Engineer: One phenylalanine sits in a loop at an otherwise helical site on our target, ATPase inhibitor subunit zeta from the Rhizobium/Agrobacterium group.

The target sequence is: MVTLRDRANALETQFAYEQSFLFCAQSRRNRLLGLWVADQLGETDPQSFADALCDWSIAHFSDEELITKVSQEFDRAERPLDLDGLTNRMHTLLGDVMRDMRLA

The starting minibinder, 87 residues long, is: MERFFRNFLNNLRELVKMHKANKDIKDLKLGIKHWAFLLKKDAKKYDPDNAKFAEELLKEIKEFIREEDVEKSLEKFVEKYYEKVIS

Here is the predicted structure of the unmutated complex.
């Protein structure tokens, strides 16, 4: 027998799972994106650059904030950035990460 | 209020489950810091007793995140406080 309380608890648990799954997927996506940005900008320590981007994303979790952050890094390096290409890469990487996390 | 803390603990509990499956300590620590940031950001919405409870949770997290076995420490933390919140 499933009470209203039991159904509410199940929905809360599913919601928490989805939130934590999304955050983990976005964090892994941001690490991969950071490695790509580091390569494009010629950073000598790509891993440290990617780690710093992930640390930054603790408090910044919208796509718009990430696009702005990457744009600032390209501007600082005086390198051109294809914004449509960046957006597509962000979506492709997130999809790949989510697929890999579900298969694990 | 109780729901707010329950949601916070539920998110951490699911994070523990994901870590057990994937075993990536960087992901675990980032997740802990993320949920702690959100708890701290929303602390102003609490009355004094709930703000004090939020500070207690944040202080304990800051201490155990430096420990050797962060996964076990987080698991114990969630179990300890979930009983207090769900009662």
């Amino acid at each position: 027998m499933v009470t209203l309380r039991d159904r509410a608890n199940a929905l809360e648990t599913q919601f928490a799972y989805e939130q934590s799954f999304l955050f983990c997927a976005q964090s892994r996506r941001n690490r991969l994106l950071g490695l790509w940005v580091a390569d494009q900008l010629g950073e000598t320590d790509p891993q440290s650059f990617a780690d710093a981007l992930c640390d930054w994303s603790i408090a910044h979790f919208s796509d718009e904030e990430l696009i702005t952050k990457v744009s600032q890094e390209f501007d600082r390096a005086e390198r051109p950035l294809d914004l449509d290409g960046l957006t597509n890469r962000m979506h492709t990487l997130l999809g790949d990460v989510m697929r890999d996390m579900r298969l694990a | 209020m109780e729901r707010f803390f329950r949601n916070f603990l539920n998110n951490l509990r699911e994070l523990v489950k994901m870590h057990k499956a994937n075993k990536d300590i960087k992901d675990l620590k980032l997740g802990i810091k993320h949920w702690a940031f959100l708890l701290k950001k929303d602390a102003k919405k609490y009355d004094p007793d709930n703000a004090k409870f939020a500070e207690e949770l944040l202080k304990e997290i800051k201490e155990f995140i430096r420990e050797e076995d962060v996964e076990k420490s987080l698991e114990k933390f969630v179990e300890k406080y979930y009983e207090k919140v769900i009662s």

Analyst: That is target F61, which the binder's second helix meets while its first helix runs past target E12, Y17 and S20. All structures and outcomes here are computed, and no experiment backs them. Each round is judged against the reference, the best design so far.

Engineer: Binder K33 rests on target I58, and F37 on target A59 and F61. With K33→M and F37→I, is binding predicted to be more or less avid?

Analyst: Less avid, so the start remains the reference. M33 keeps I58, but I37 reaches only A59. Losing the aromatic contact with F61 may be the cost, though the replacements aren't separated.

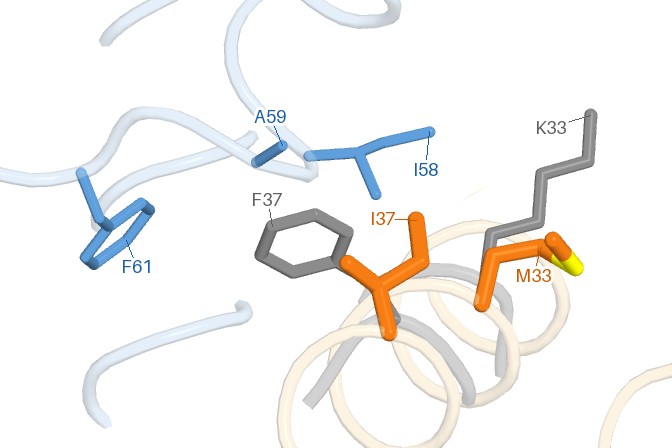
F37→I and K33→M beside target I58, A59 and F61, with old side chains gray, new ones orange and target residues blue. The close-ups each come from a single predicted structure, whose polar contacts are dashed; the text goes by what most predictions agree on, which may be fewer bonds.

Engineer: Binder R6 forms a salt bridge with target E12, N22 grazes target R28 and A104, and W35 lies against target Q19. Say we make R6→N, N22→E and W35→E. Gain, loss or no real change?

Analyst: A large predicted loss, with no reliable bound arrangement. Removing a salt bridge and a broad ring together may be too much.

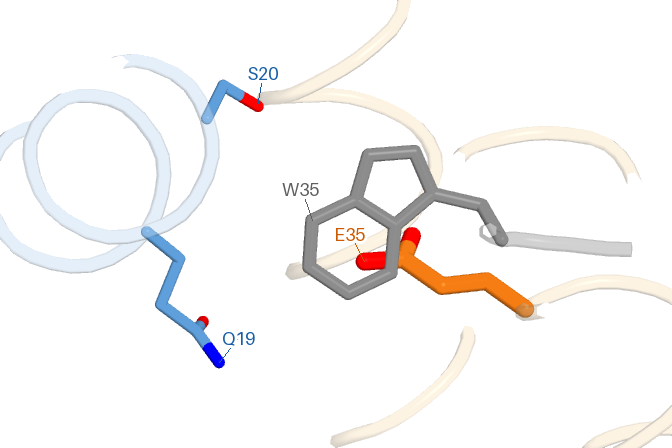
W35→E, overlaid on the earlier design's pose, near target Q19 and S20.

Engineer: Back at the pair covering target I58, A59 and F61, in what direction would K33→F and F37→L move binding?

Analyst: Sharply downward, in the prediction. The binder can't be placed confidently, so a poorer fit over that nonpolar patch is only a guess.

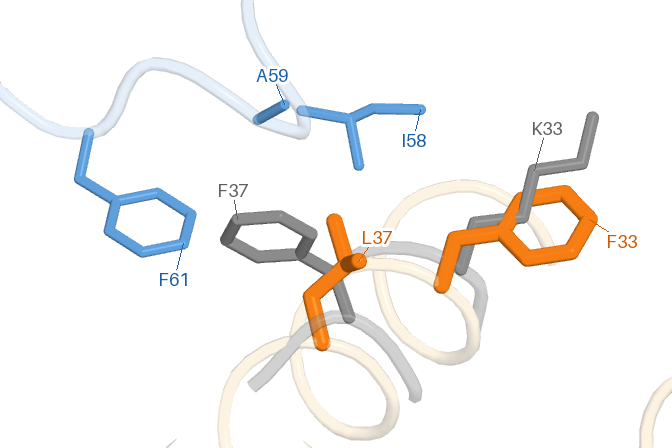
F37→L and K33→F beside target I58, A59 and F61.

Engineer: Binder E14 lies on target A16 and Y17, while K26 pairs with target D51 near the like-charged R31. Would E14→L with K26→P be an upgrade?

Analyst: No, a large predicted downgrade. L14 keeps both neighbors, but P26 trades the salt bridge for contact with target C24. Binder D27 switches from target R28 to R31, and binder L30 loses target F23, though contacts appear elsewhere. Proline lacks charge and constrains the backbone, so it may reseat helix 2.

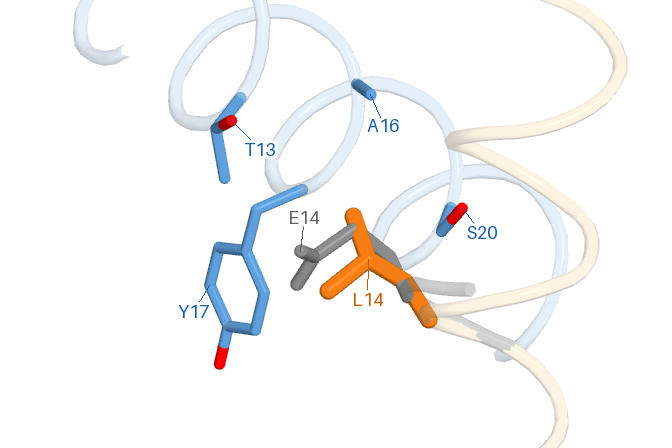
E14→L among target T13, A16, Y17 and S20.

Engineer: Binder N10 only brushes target E12 and A16, and F37 covers target A59 and F61. Is N10→D with F37→A predicted to improve on the reference?

Analyst: No, a long step backward. D10 puts negative charge near E12, A37 hardly reaches target I58 and A59, and binder L38 loses F61. Repulsion and lost packing probably both contribute.

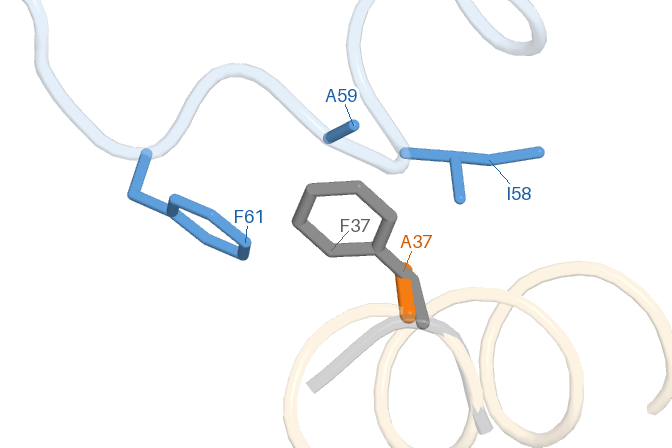
F37→A facing target I58, A59 and F61.

Engineer: Binder L15 skims target S20 and C24, and loop residue D24 has no steady partner. With L15→A and D24→N, would the binder hold more firmly?

Analyst: Yes, more firmly by prediction, and this becomes the reference. A15 skims S20, N24 still has no partner, and binder D27 now nestles against C24. A smaller side chain or a neutral loop position might let the helices settle differently.

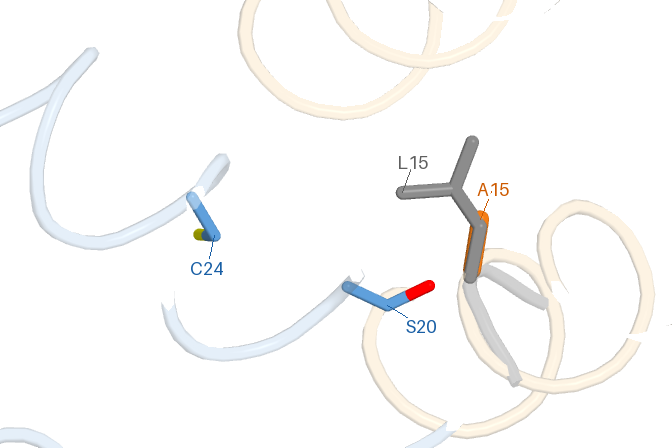
L15→A near target S20 and C24.

Engineer: Binder D27 touches target C24 and bridges to R28, while L30 sits against target F23, C54 and I58. Would D27→I with L30→E bind more or less avidly?

Analyst: Far less avidly, the prediction says, and no dependable pose emerges. The pair removes an acid beside arginine and puts one on a nonpolar patch; either could be damaging.

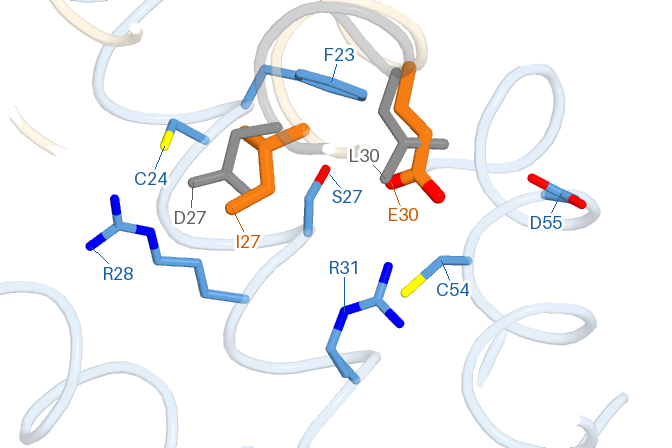
L30→E and D27→I, overlaid on the earlier pose, near target F23, C24, R28 and C54.

Engineer: Say we introduce E14→D, over target A16 and Y17, and K33→H, over target I58. Gain, loss or neither?

Analyst: A heavy predicted loss, leaving the binder's placement uncertain. Glutamate and lysine can pack through their methylene groups, and these shorter replacements may not reach.

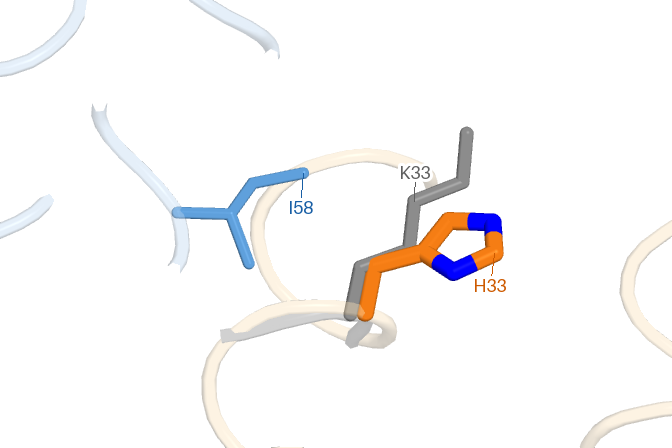
K33→H beside target I58.

Engineer: Binder N11 touches target A16 and has a backbone hydrogen bond with S20. Which way would N11→F move binding, together with E14→D over A16 and Y17?

Analyst: Steeply downward, as modelled, without a trustworthy complex. The ring might crowd the target helix, but E14→D was also in the previous loss, so blame is unclear.

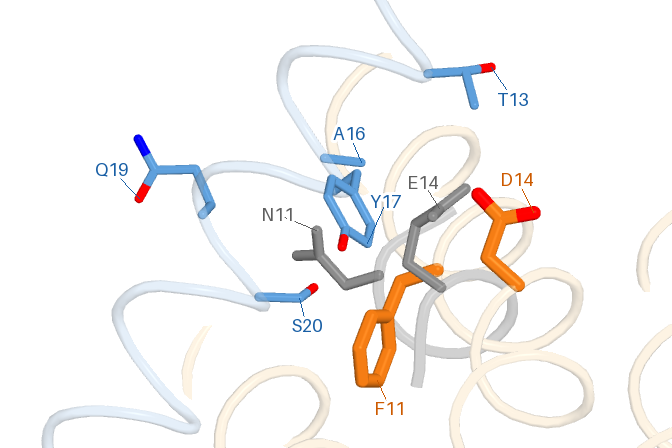
N11→F and E14→D near target A16, Y17, Q19 and S20.

Engineer: Suppose we swap in R6→K, E14→Y and K26→Q, changing the partners of target E12, of A16 and Y17, and of D51. An upgrade?

Analyst: No, a major computed downgrade. K6 keeps its salt bridge and hydrogen-bonds to target N9, but approaches the positive target R5. Y14 lies on target Y17 and S20, Q26 loses D51, and binder M18 loses target F21. Those costs seem to outweigh new hydrogen bonds from binder N11.

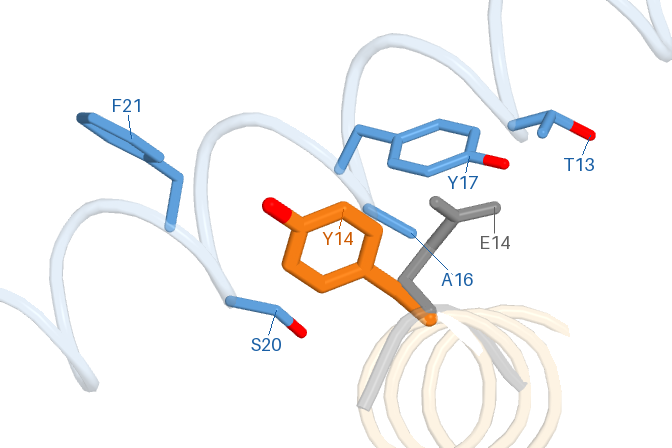
E14→Y among target A16, Y17, S20 and F21.

Engineer: Take R6→H at the target E12 salt bridge, E14→F over target A16 and Y17, and A15→L, where alanine grazes target S20. Is that predicted to be an improvement?

Analyst: No, a step backward. H6 only hydrogen-bonds to E12, F14 keeps just Y17, and L15 brushes target C24. Binder N11 gains hydrogen bonds, but D27 and L30 lose packing. Weaker charge pairing and a looser helix 2 could explain it.

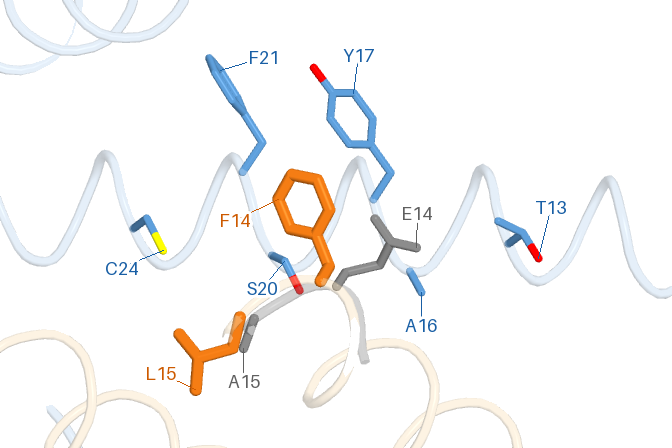
E14→F and A15→L near target A16, Y17, S20 and C24.

Engineer: Binder H34 contacts target F23 and F61 and hydrogen-bonds to the I58 backbone. With H34→Y, plus E14→K over target A16 and Y17 and K26→L at the D51 bridge, would the hold be firmer?

Analyst: No, it is expected to be much less firm, and no pose is convincing. Tyrosine may be too long for histidine's hydrogen bond, but two charges also change.

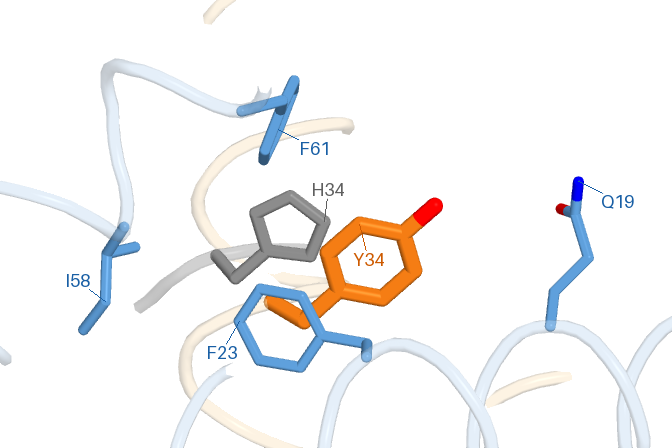
H34→Y among target Q19, F23, I58 and F61.

Engineer: Consider E14→D over target A16 and Y17, H34→F at that backbone bond, and F37→Y over target A59 and F61. More or less avid?

Analyst: Much less avid in the prediction, again with no reliable placement. Phenylalanine's ring cannot make histidine's hydrogen bond, which may matter, though the other replacements cloud the cause.

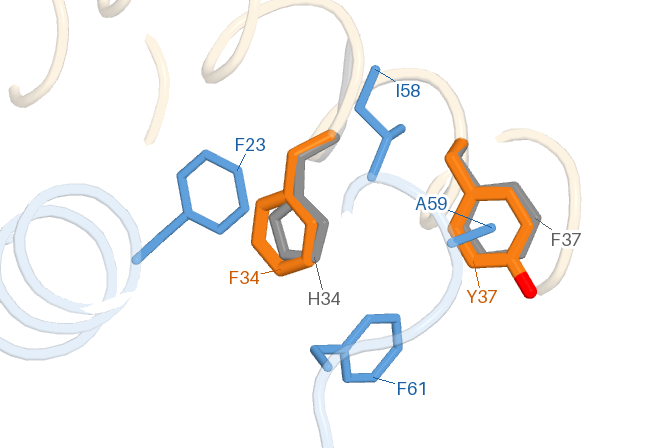
H34→F and F37→Y, overlaid on the earlier pose, with target F23, I58, A59 and F61.

Engineer: Binder N22 just reaches target R28, and K26 pairs with target D51 near R31. Say we make N22→D and K26→R. Gain, loss or no real change?

Analyst: A predicted gain, and both join the reference. D22 forms a salt bridge with R28, while R26 keeps D51 and stays near R31. The added charge pair is the likeliest reason, although arginine may help too.

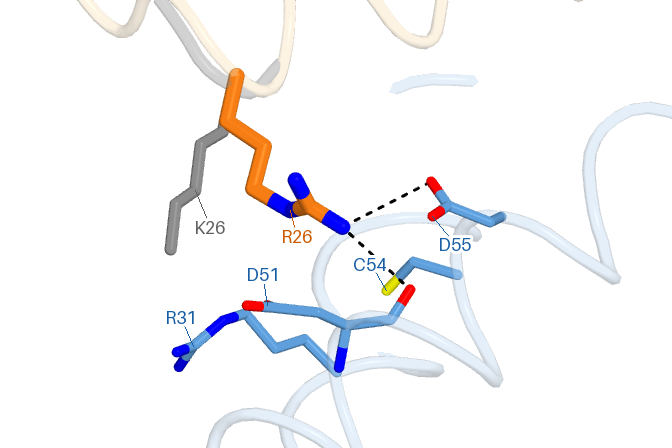
K26→R near target R31, D51, C54 and D55.

Engineer: Binder A15 grazes target S20, W35 lies on target Q19 and F23, and L38 on target F61. In what direction would A15→L, W35→F and L38→K move binding?

Analyst: Upward, as computed, so all three carry forward. L15 and F35 both press against S20, K38 only brushes Q19, and binder R26 now packs against target R31. Perhaps the smaller ring and restored leucine fit better around S20. A15→L also appeared in a losing combination, so it earns no separate credit.

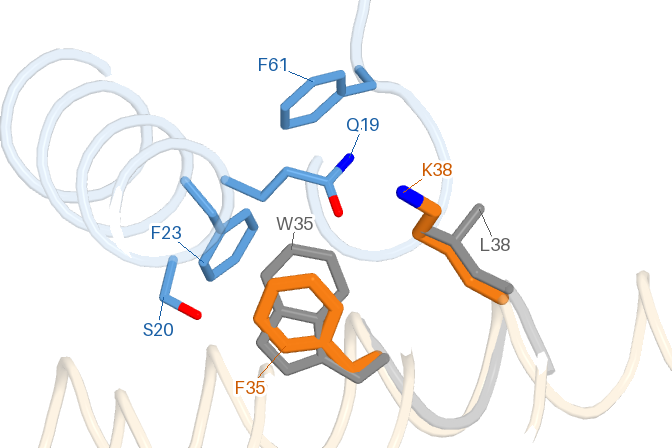
W35→F and L38→K beside target Q19, S20, F23 and F61.

Engineer: Binder L30 rests on target F23 and I58, while R66, in helix 3, makes no lasting contact. Would L30→Y with R66→K be an upgrade?

Analyst: No, more of a wash in the prediction, so the reference stands. Y30 keeps both partners, adds target C54 and D55, and hydrogen-bonds to D55; K66 remains unengaged. Binder D27 loses its packing against target R28, which may cancel the benefit.

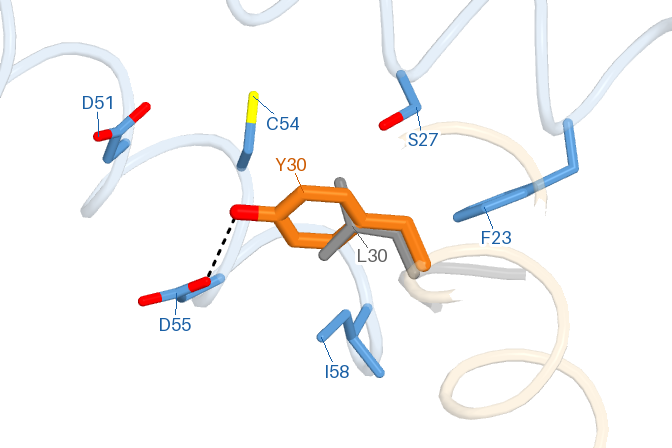
L30→Y among target F23, C54, D55 and I58.

Engineer: Which design comes out best?

Analyst: The one carrying N22→D, D24→N, K26→R, W35→F and L38→K, with leucine back at 15. Its predicted binding is far better than the start's, and its interface is modelled with confidence.

Its sequence is: MERFFRNFLNNLRELVKMHKADKNIRDLKLGIKHFAFKLKKDAKKYDPDNAKFAEELLKEIKEFIREEDVEKSLEKFVEKYYEKVIS

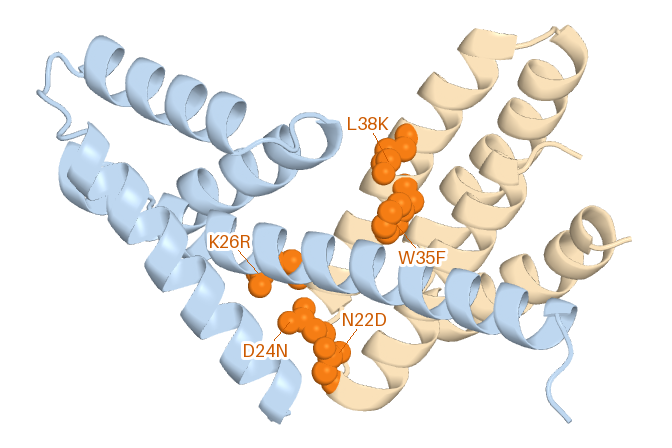
The whole final complex, with the target pale blue, the binder pale orange and side chains that differ from the start as orange spheres.

Engineer: So what does this target want from a binder?

Analyst: The predictions favor matched charges around a largely nonpolar center, although replacements always came in groups, so each preference is an inference. Binder arginines at 3 and 6 pair with target E12, aspartates at 22 and 27 with target R28, and a positive side chain at 26 with target D51.

On binder helix 1, they favor N11 and L15 at target S20, glutamate at 14 across target A16 and Y17, and M18 against target F21 and C24. On helix 2, leucine or tyrosine at 30 covers target F23 and I58, K33 lies along I58, and H34 combines packing on F23 and F61 with a backbone hydrogen bond. Phenylalanines at 35 and 37 meet target S20 and A59.

They disfavor giving up the salt bridges, putting proline at 26, or placing acids beside target E12 or on the F23 patch. Every combination that altered binder 14, 33, 34 or 37 fared worse, so the predictions favor leaving those alone, even when a replacement looks conservative.